A phenylalanine on a loop of the target, between a serine and a leucine, marks the site where this 92-residue minibinder is modelled. The target is DNA-directed RNA polymerase from Methanococcus maripaludis, or possibly one domain of it.

Target sequence: MGDGKCGKHEYSNINQQKVDLMIKELNEHGISVSGNNPWTIDPKQYGIKLQATWDQGSSKLYIIVTDKSFLVPCSKIWEKIDPLMKHIEGLSENEMK

Starting binder: SQLLQQLLKLSLRELRRYELRELREARKNPNIAEKYAALRILGKAVMIKFEGHVSEADEREFDAGFERTFNRDPNAAIAHQREFINEMVAAQ

Structure prediction before any mutation:
Amino acid sequence: MGDGKCGKHEYSNINQQKVDLMIKELNEHGISVSGNNPWTIDPKQYGIKLQATWDQGSSKLYIIVTDKSFLVPCSKIWEKIDPLMKHIEGLSENEMK
Amino acid sequence: SQLLQQLLKLSLRELRRYELRELREARKNPNIAEKYAALRILGKAVMIKFEGHVSEADEREFDAGFERTFNRDPNAAIAHQREFINEMVAAQ
Repeated sequence: MGDGKCGKHEYSNINQQKVDLMIKELNEHGISVSGNNPWTIDPKQYGIKLQATWDQGSSKLYIIVTDKSFLVPCSKIWEKIDPLMKHIEGLSENEMK
Repeated sequence: SQLLQQLLKLSLRELRRYELRELREARKNPNIAEKYAALRILGKAVMIKFEGHVSEADEREFDAGFERTFNRDPNAAIAHQREFINEMVAAQ
């Protein structure tokens, strides 16, 4: 897995329940998630596509931008993804229920 | 630039009209280095309207992407820019 067009963002302490929550939250925001590790994340707008890869052994999730319009800054894409992932990353087991 | 400031005052629909006009003028211009200059400034204006605020790093990323895209396949890059503006207009 390369660094994509916008570098690679890494999230720690990601277990299966957090992966499931990520998929659920993205779909609830109208963002298509398909595949099975790695997943394709497709907001269906502005030529943007992302890929998420989960390394279960290290409990790390990696997200790259695989495609985007040249009119979309990388920072704009991460502004939408990072807050969700940082929130999920920080959830305790009790908060996952 | 003075052109950028003027373009930032336009609505998205006015920017779309400006793009179409500049595309017609670019097709008539044989000078590759000058051919897309106004479209670069238009693209920057569109990016700023989309983002609201852009950093110097965002501007450098845009300039590199514009050059790469327009040098590789200018007709595809033009179609992509037009489609982006259309998506923004539809999202209003």

All structures and binding effects described here are predicted, and none is measured. Each step makes a substitution in the parent, the best binder so far, and only a favored substitution is carried forward.

## Step 1: F84L

Binder F84, on helix 5, rests against target Y46, S69, L71 and V72. Can leucine take its place?

The calculation strongly disfavors it and finds no reliable binding arrangement. Leucine is hydrophobic too, but probably cannot span these residues as a flat ring does.

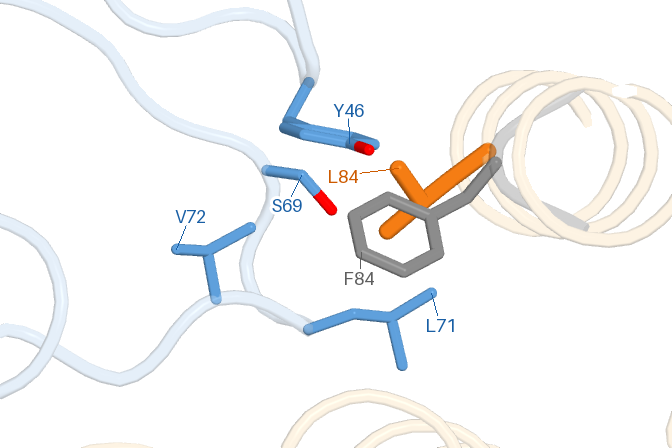
F84L, with the old side chain gray, the new one orange, and target Y46, S69, L71 and V72 blue. Each close-up shows one of several predicted models, with close polar atoms joined by dashes; only those that persist from model to model count as bonds in the text.

## Step 2: F62W

On helix 4, binder F62 contacts the target's loop phenylalanine, F70. What does tryptophan do here?

The modelled interface deteriorates sharply, leaving the binder's placement uncertain. The larger double ring may not fit beside the loop.

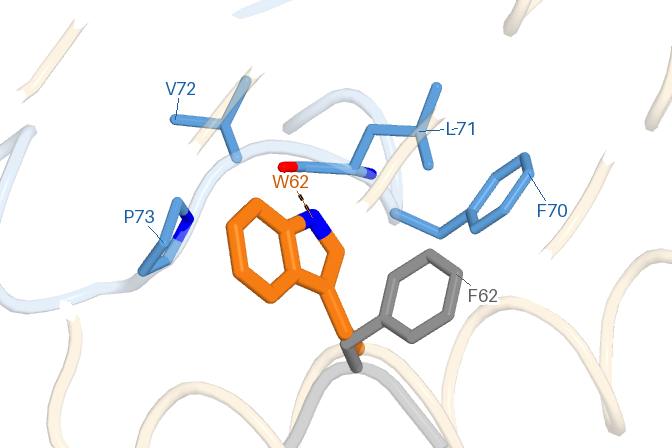
F62W beside target F70, L71, V72 and P73.

## Step 3: H80E

Binder H80, on helix 5, hydrogen-bonds to target S69 and lies against S69 and F70. How does glutamate compare?

The modelled interface improves, and H80E joins the parent. Glutamate keeps those contacts and adds a hydrogen bond to the target F70 backbone, a likely source of the gain, since carboxylates pair well with backbone NH groups. Elsewhere, the backbone of binder H53 gains a hydrogen bond to target K76, while binder F50 leaves target V72.

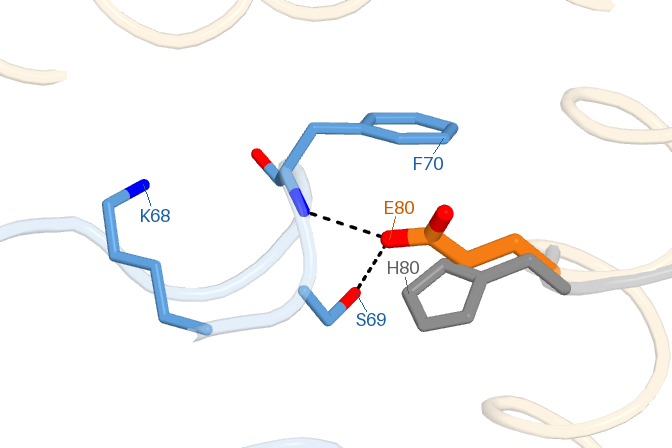
H80E with target K68, S69 and F70.

## Step 4: F84W

What if binder F84, still against target Y46, S69, L71 and V72, grows into tryptophan?

This substitution is heavily disfavored, and no dependable complex emerges. Taken with leucine, it suggests that size and shape matter here beyond hydrophobic or aromatic character.

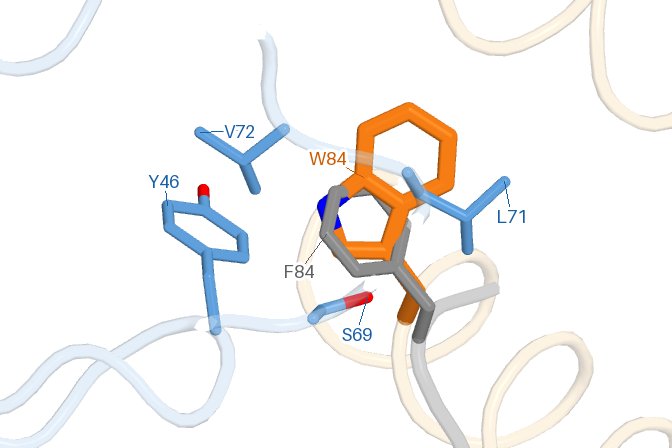
F84W among target Y46, S69, L71 and V72.

## Step 5: F50Q

Binder F50, on helix 3, leans on target Y46. What follows from changing it to glutamine?

A large deterioration follows, with no trustworthy placement of the binder. A flexible polar amide is presumably a poor replacement for a ring against the tyrosine.

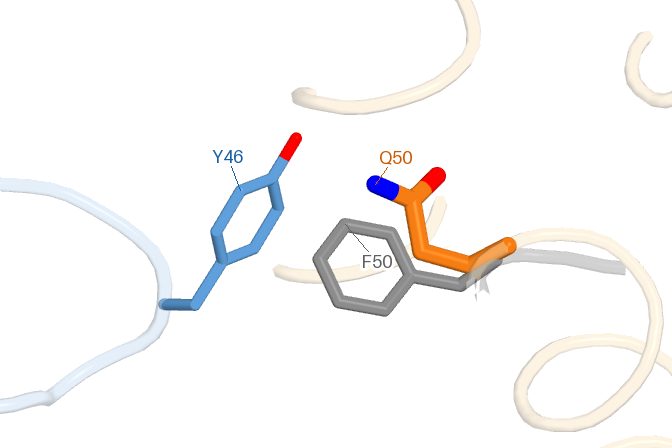
F50Q laid onto the parent's pose, beside target Y46.

## Step 6: F62T

In this parent, binder F62 touches target F70 and L71. How does the smaller threonine fare?

It is disfavored by the calculation. T62 touches target P73 instead. Binder V46 loses target L71 and binder H53 loses its bond to target K76, which binder F50 now contacts. With tryptophan also disfavored, phenylalanine seems to offer enough reach without excess bulk.

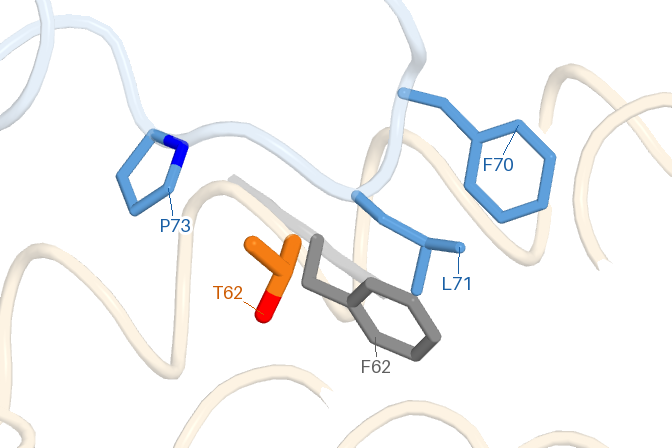
F62T near target F70, L71 and P73.

## Step 7: E87D

Binder E87, on helix 5, sits against target Y46 and hydrogen-bonds to its backbone. Does shortening it to aspartate matter?

The modelled interface deteriorates. D87 keeps the same contacts, so they do not explain the result, though a shorter side chain might bond with poorer geometry.

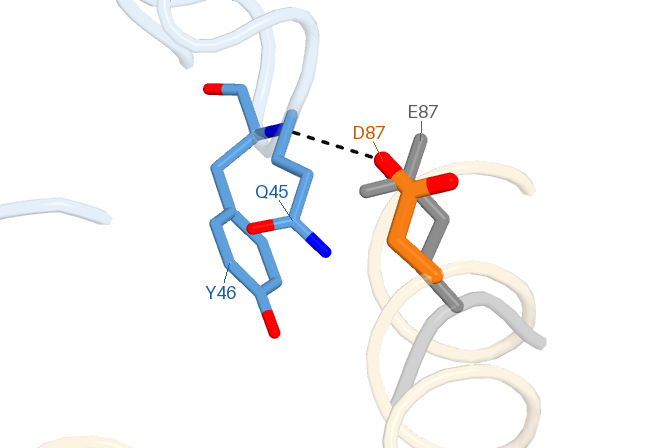
E87D next to target Q45 and Y46.

## Step 8: F84L

With H80E now present, can leucine replace binder F84 against target Y46, S69, L71 and V72?

Again the calculation strongly disfavors it and cannot place the binder reliably. The added hydrogen bond one helical turn away apparently does not compensate for the ring.

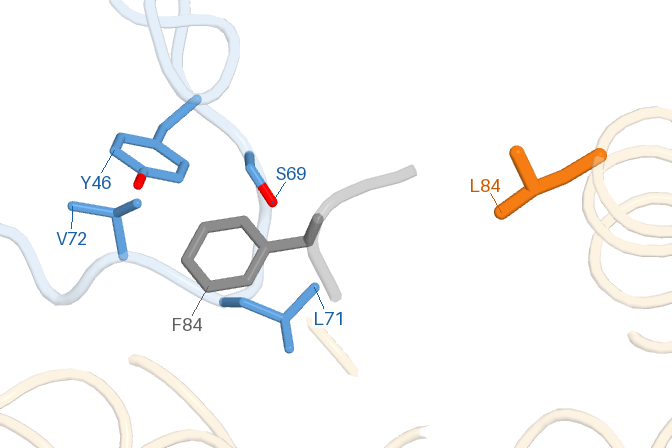
F84L laid onto the parent's pose, with target Y46, S69, L71 and V72.

## Step 9: F84V

How does valine serve in place of binder F84, facing the same target patch of Y46, S69, L71 and V72?

The modelled interface deteriorates greatly, and no convincing arrangement remains. Valine is short and less suited to helices, but the simplest reading of all the variants is that phenylalanine closely matches this surface.

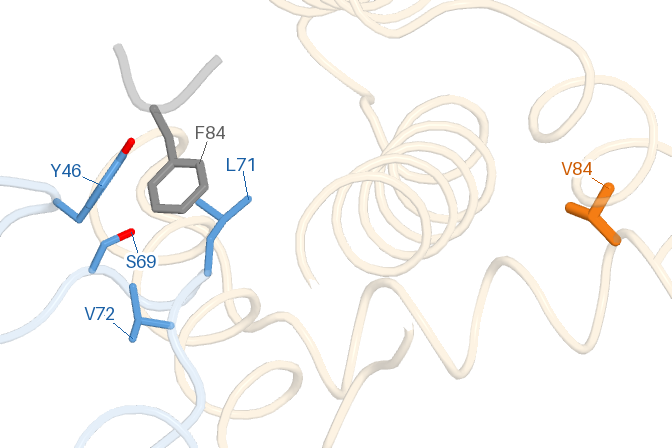
F84V overlaid on the parent's pose, with target Y46, S69, L71 and V72.

## Step 10: E61W

Binder E61, on helix 4, forms a salt bridge with target K68, touches target P73 and C74, and hydrogen-bonds to the C74 backbone. What happens with tryptophan?

The variant is strongly disfavored and has no well-defined binding mode. Tryptophan cannot form a salt bridge or accept hydrogen bonds like a carboxylate, which probably accounts for the loss.

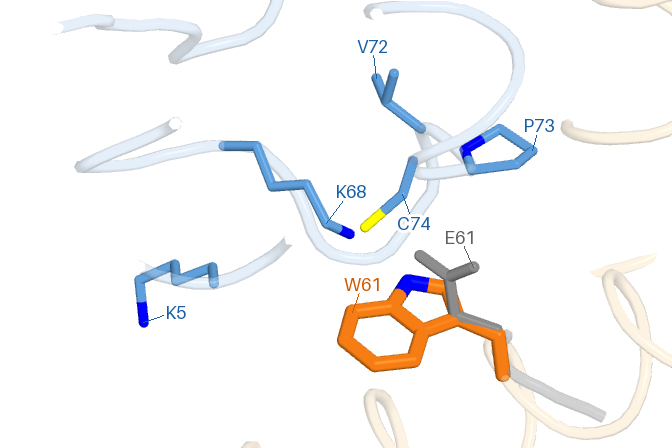
E61W with target K5, K68, V72, P73 and C74.

## Step 11: E87L

Binder E87 meets target Y46 through both packing and a backbone hydrogen bond. Does nonpolar leucine suit that spot?

The calculation disfavors it. L87 makes no lasting target contact, and binder F62 loses target L71. Together with aspartate, this suggests that glutamate's length and its hydrogen-bonding tip both count.

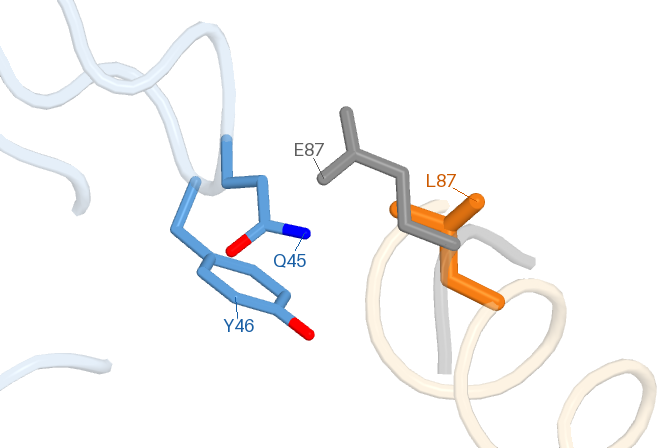
E87L beside target Q45 and Y46.

## Step 12: A77I

Binder A77, on helix 5, only grazes target F70. What does the larger isoleucine bring?

It brings a severe deterioration of the modelled interface. The binder shifts, and I77 finds no stable partner on the target. Binder R16 and E19 now touch target Y46, and E19 hydrogen-bonds to target S69 in place of binder E80. Binder T69 loses target F70, and binder H53 its bond to target K76. The added bulk may be incompatible with the original seating.

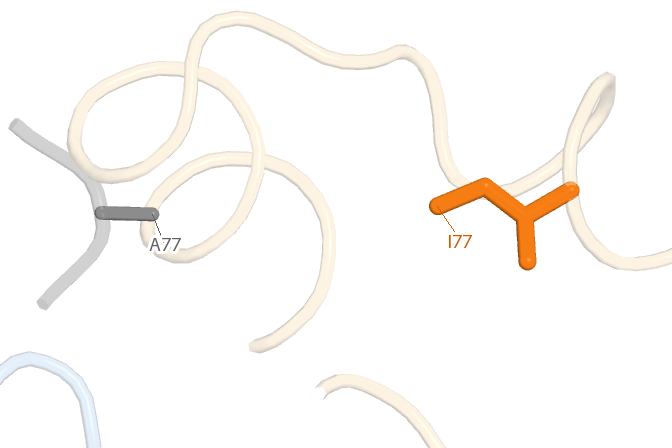
A77I, with the old binder laid onto the new pose and no target residue near enough to draw.

## Step 13: E61Y

Can tyrosine, with its polar hydroxyl, take over from binder E61 at target K68, P73 and C74?

It is disfavored by a wide margin, and the complex becomes uncertain. Both aromatic replacements add bulk and remove the negative charge, pointing to a need for a slender acid beside the target's lysine.

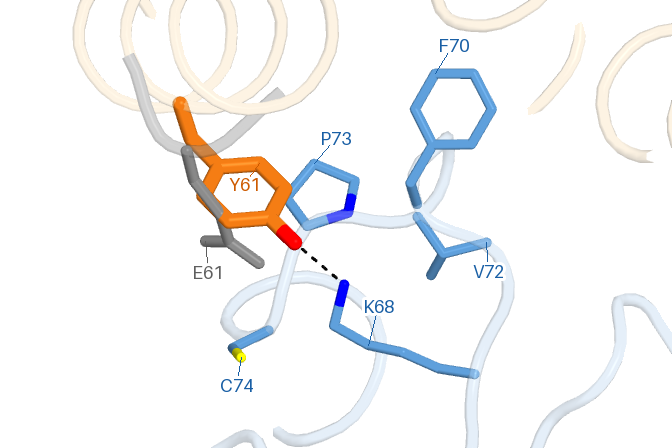
E61Y with target K68, F70, V72, P73 and C74.

## Step 14: E80Y

Binder E80 touches target S69 and F70, hydrogen-bonding to the former and to the backbone of the latter. What is the effect of tyrosine?

The modelled interface deteriorates. Y80 retains only the packing against target F70. Since glutamate also outranks histidine, hydrogen bonding to the loop appears more valuable here than a ring.

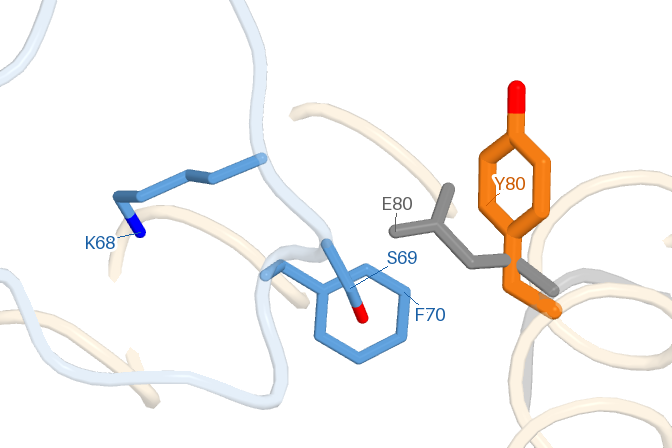
E80Y near target K68, S69 and F70.

## Step 15: M47Y

Binder M47, on helix 3, lies against target P73. How does tyrosine do there?

The calculation strongly disfavors the change. Y47 touches both target L71 and P73, while binder H53 loses its bond to target K76. These contacts hardly explain so large a drop, although a rigid ring may adapt less readily than methionine.

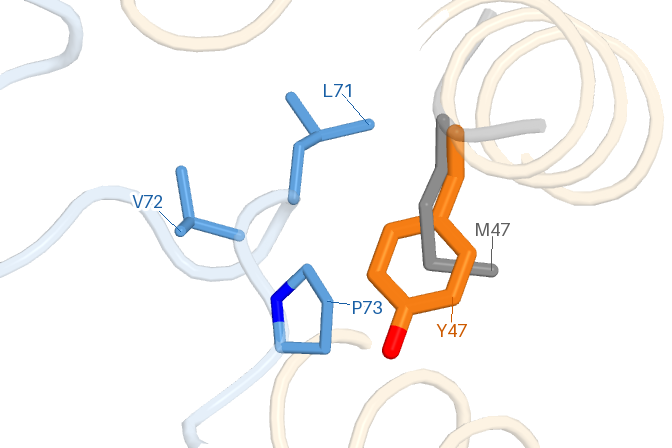
M47Y beside target L71, V72 and P73.

## Step 16: Q81I

Binder Q81, on helix 5, contacts target L71. What comes of substituting isoleucine?

The modelled interface improves, so Q81I is carried forward with H80E. I81 rests against target F70 instead, and binder A77 now packs against that residue too. A nonpolar side chain probably complements the phenylalanine better than an amide does.

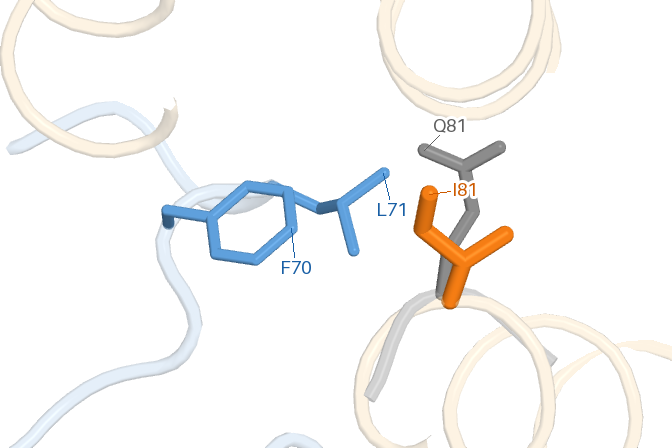
Q81I with target F70 and L71.

## Step 17: A77E

Now that binder A77 sits against target F70, how does glutamate fare in its place?

It is heavily disfavored, with no credible docking of the binder. Charge beside the ring may be costly, but isoleucine's result in the earlier parent suggests that limited room is the shared problem.

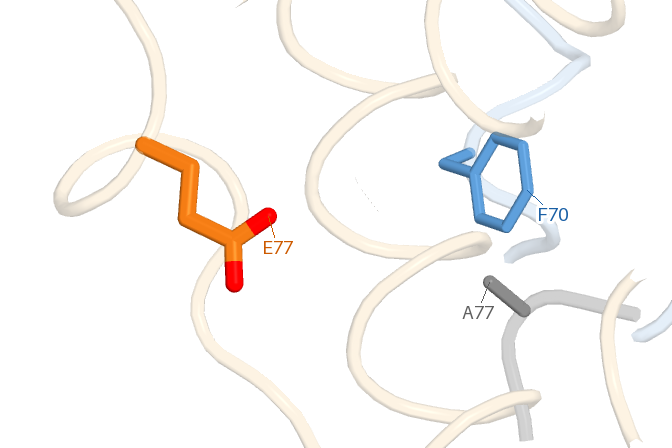
A77E laid onto the parent's pose, next to target F70.

## Step 18: E51A

Binder E51, on helix 3, touches target P73 and K76. What if it is trimmed to alanine?

The calculation favors this, and E51A enters the parent. A51 keeps those contacts, and its backbone hydrogen-bonds to target K76 as binder H53 lets go. Binder F50 gains target V72 and P73, and binder M88 gains target Y46, though binder F62 loses target L71. Alanine may let the helix settle more snugly. It also removes a charge that lies near target E79 in the starting design, possibly relieving repulsion.

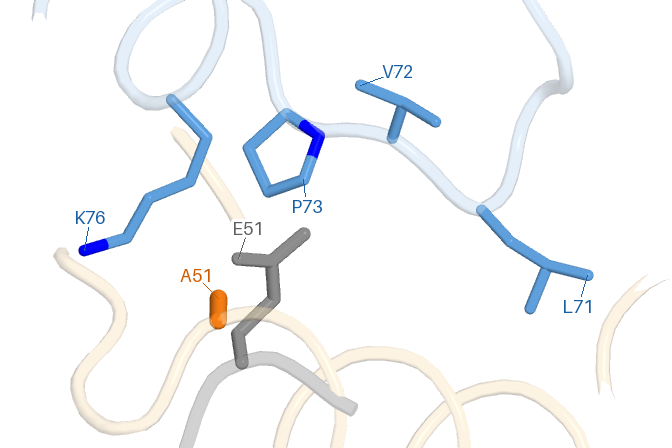
E51A with target L71, V72, P73 and K76.

## Step 19: G43M

Binder G43, on helix 3, makes only glancing contact with target L71. Does methionine's long side chain make a difference?

The modelled interface deteriorates. M43 still only brushes target L71, while binder E80 loses its packing and backbone hydrogen bond with target F70. The extra bulk seems to disturb the fit without adding useful contact.

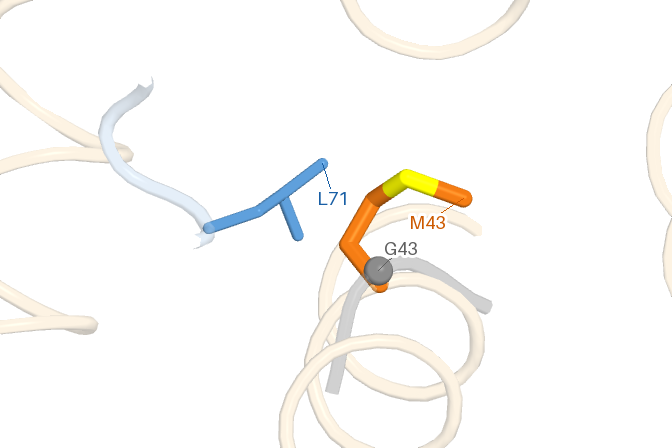
G43M near target L71.

## What the target wants

The best design carries H80E, Q81I and E51A. The calculation strongly favors it over the start and predicts its interface with confidence.

Final binder: SQLLQQLLKLSLRELRRYELRELREARKNPNIAEKYAALRILGKAVMIKFAGHVSEADEREFDAGFERTFNRDPNAAIAEIREFINEMVAAQ

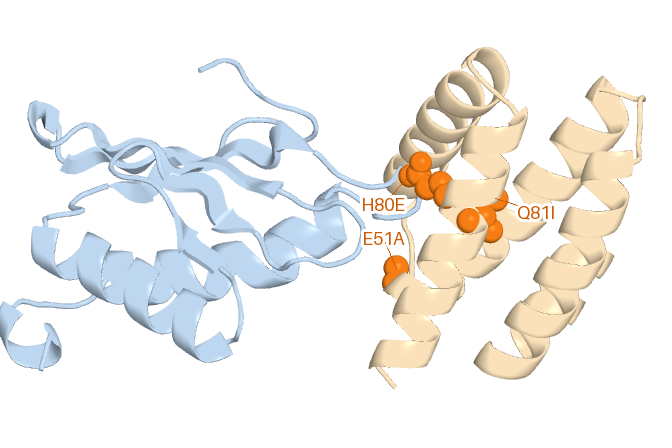
The final complex, with the target pale blue, the binder pale orange, and the side chains changed by E51A, H80E and Q81I as orange spheres.

The predictions favor a closely fitted hydrophobic surface around target Y46 and the target loop from F70 to P73. On the binder, that means phenylalanine at 50, 62 and 84, flexible methionine at 47 and isoleucine at 81. Positions 62 and 84 fare worse with both the larger and the smaller replacements tried.

For the polar contacts, the predictions favor glutamate at binder position 61 for target K68 and the C74 backbone, at 80 for target S69 and the F70 backbone, and at 87 for the target Y46 backbone. Binder V46, D58, F66, T69 and M88 also line the interface, but their preferences are untested.

Small residues are preferred at binder positions 43, 51 and 77. To preserve predicted binding, avoid adding bulk there, resizing the central phenylalanines, or trading the hydrogen-bonding glutamates for aromatic, nonpolar or shorter side chains.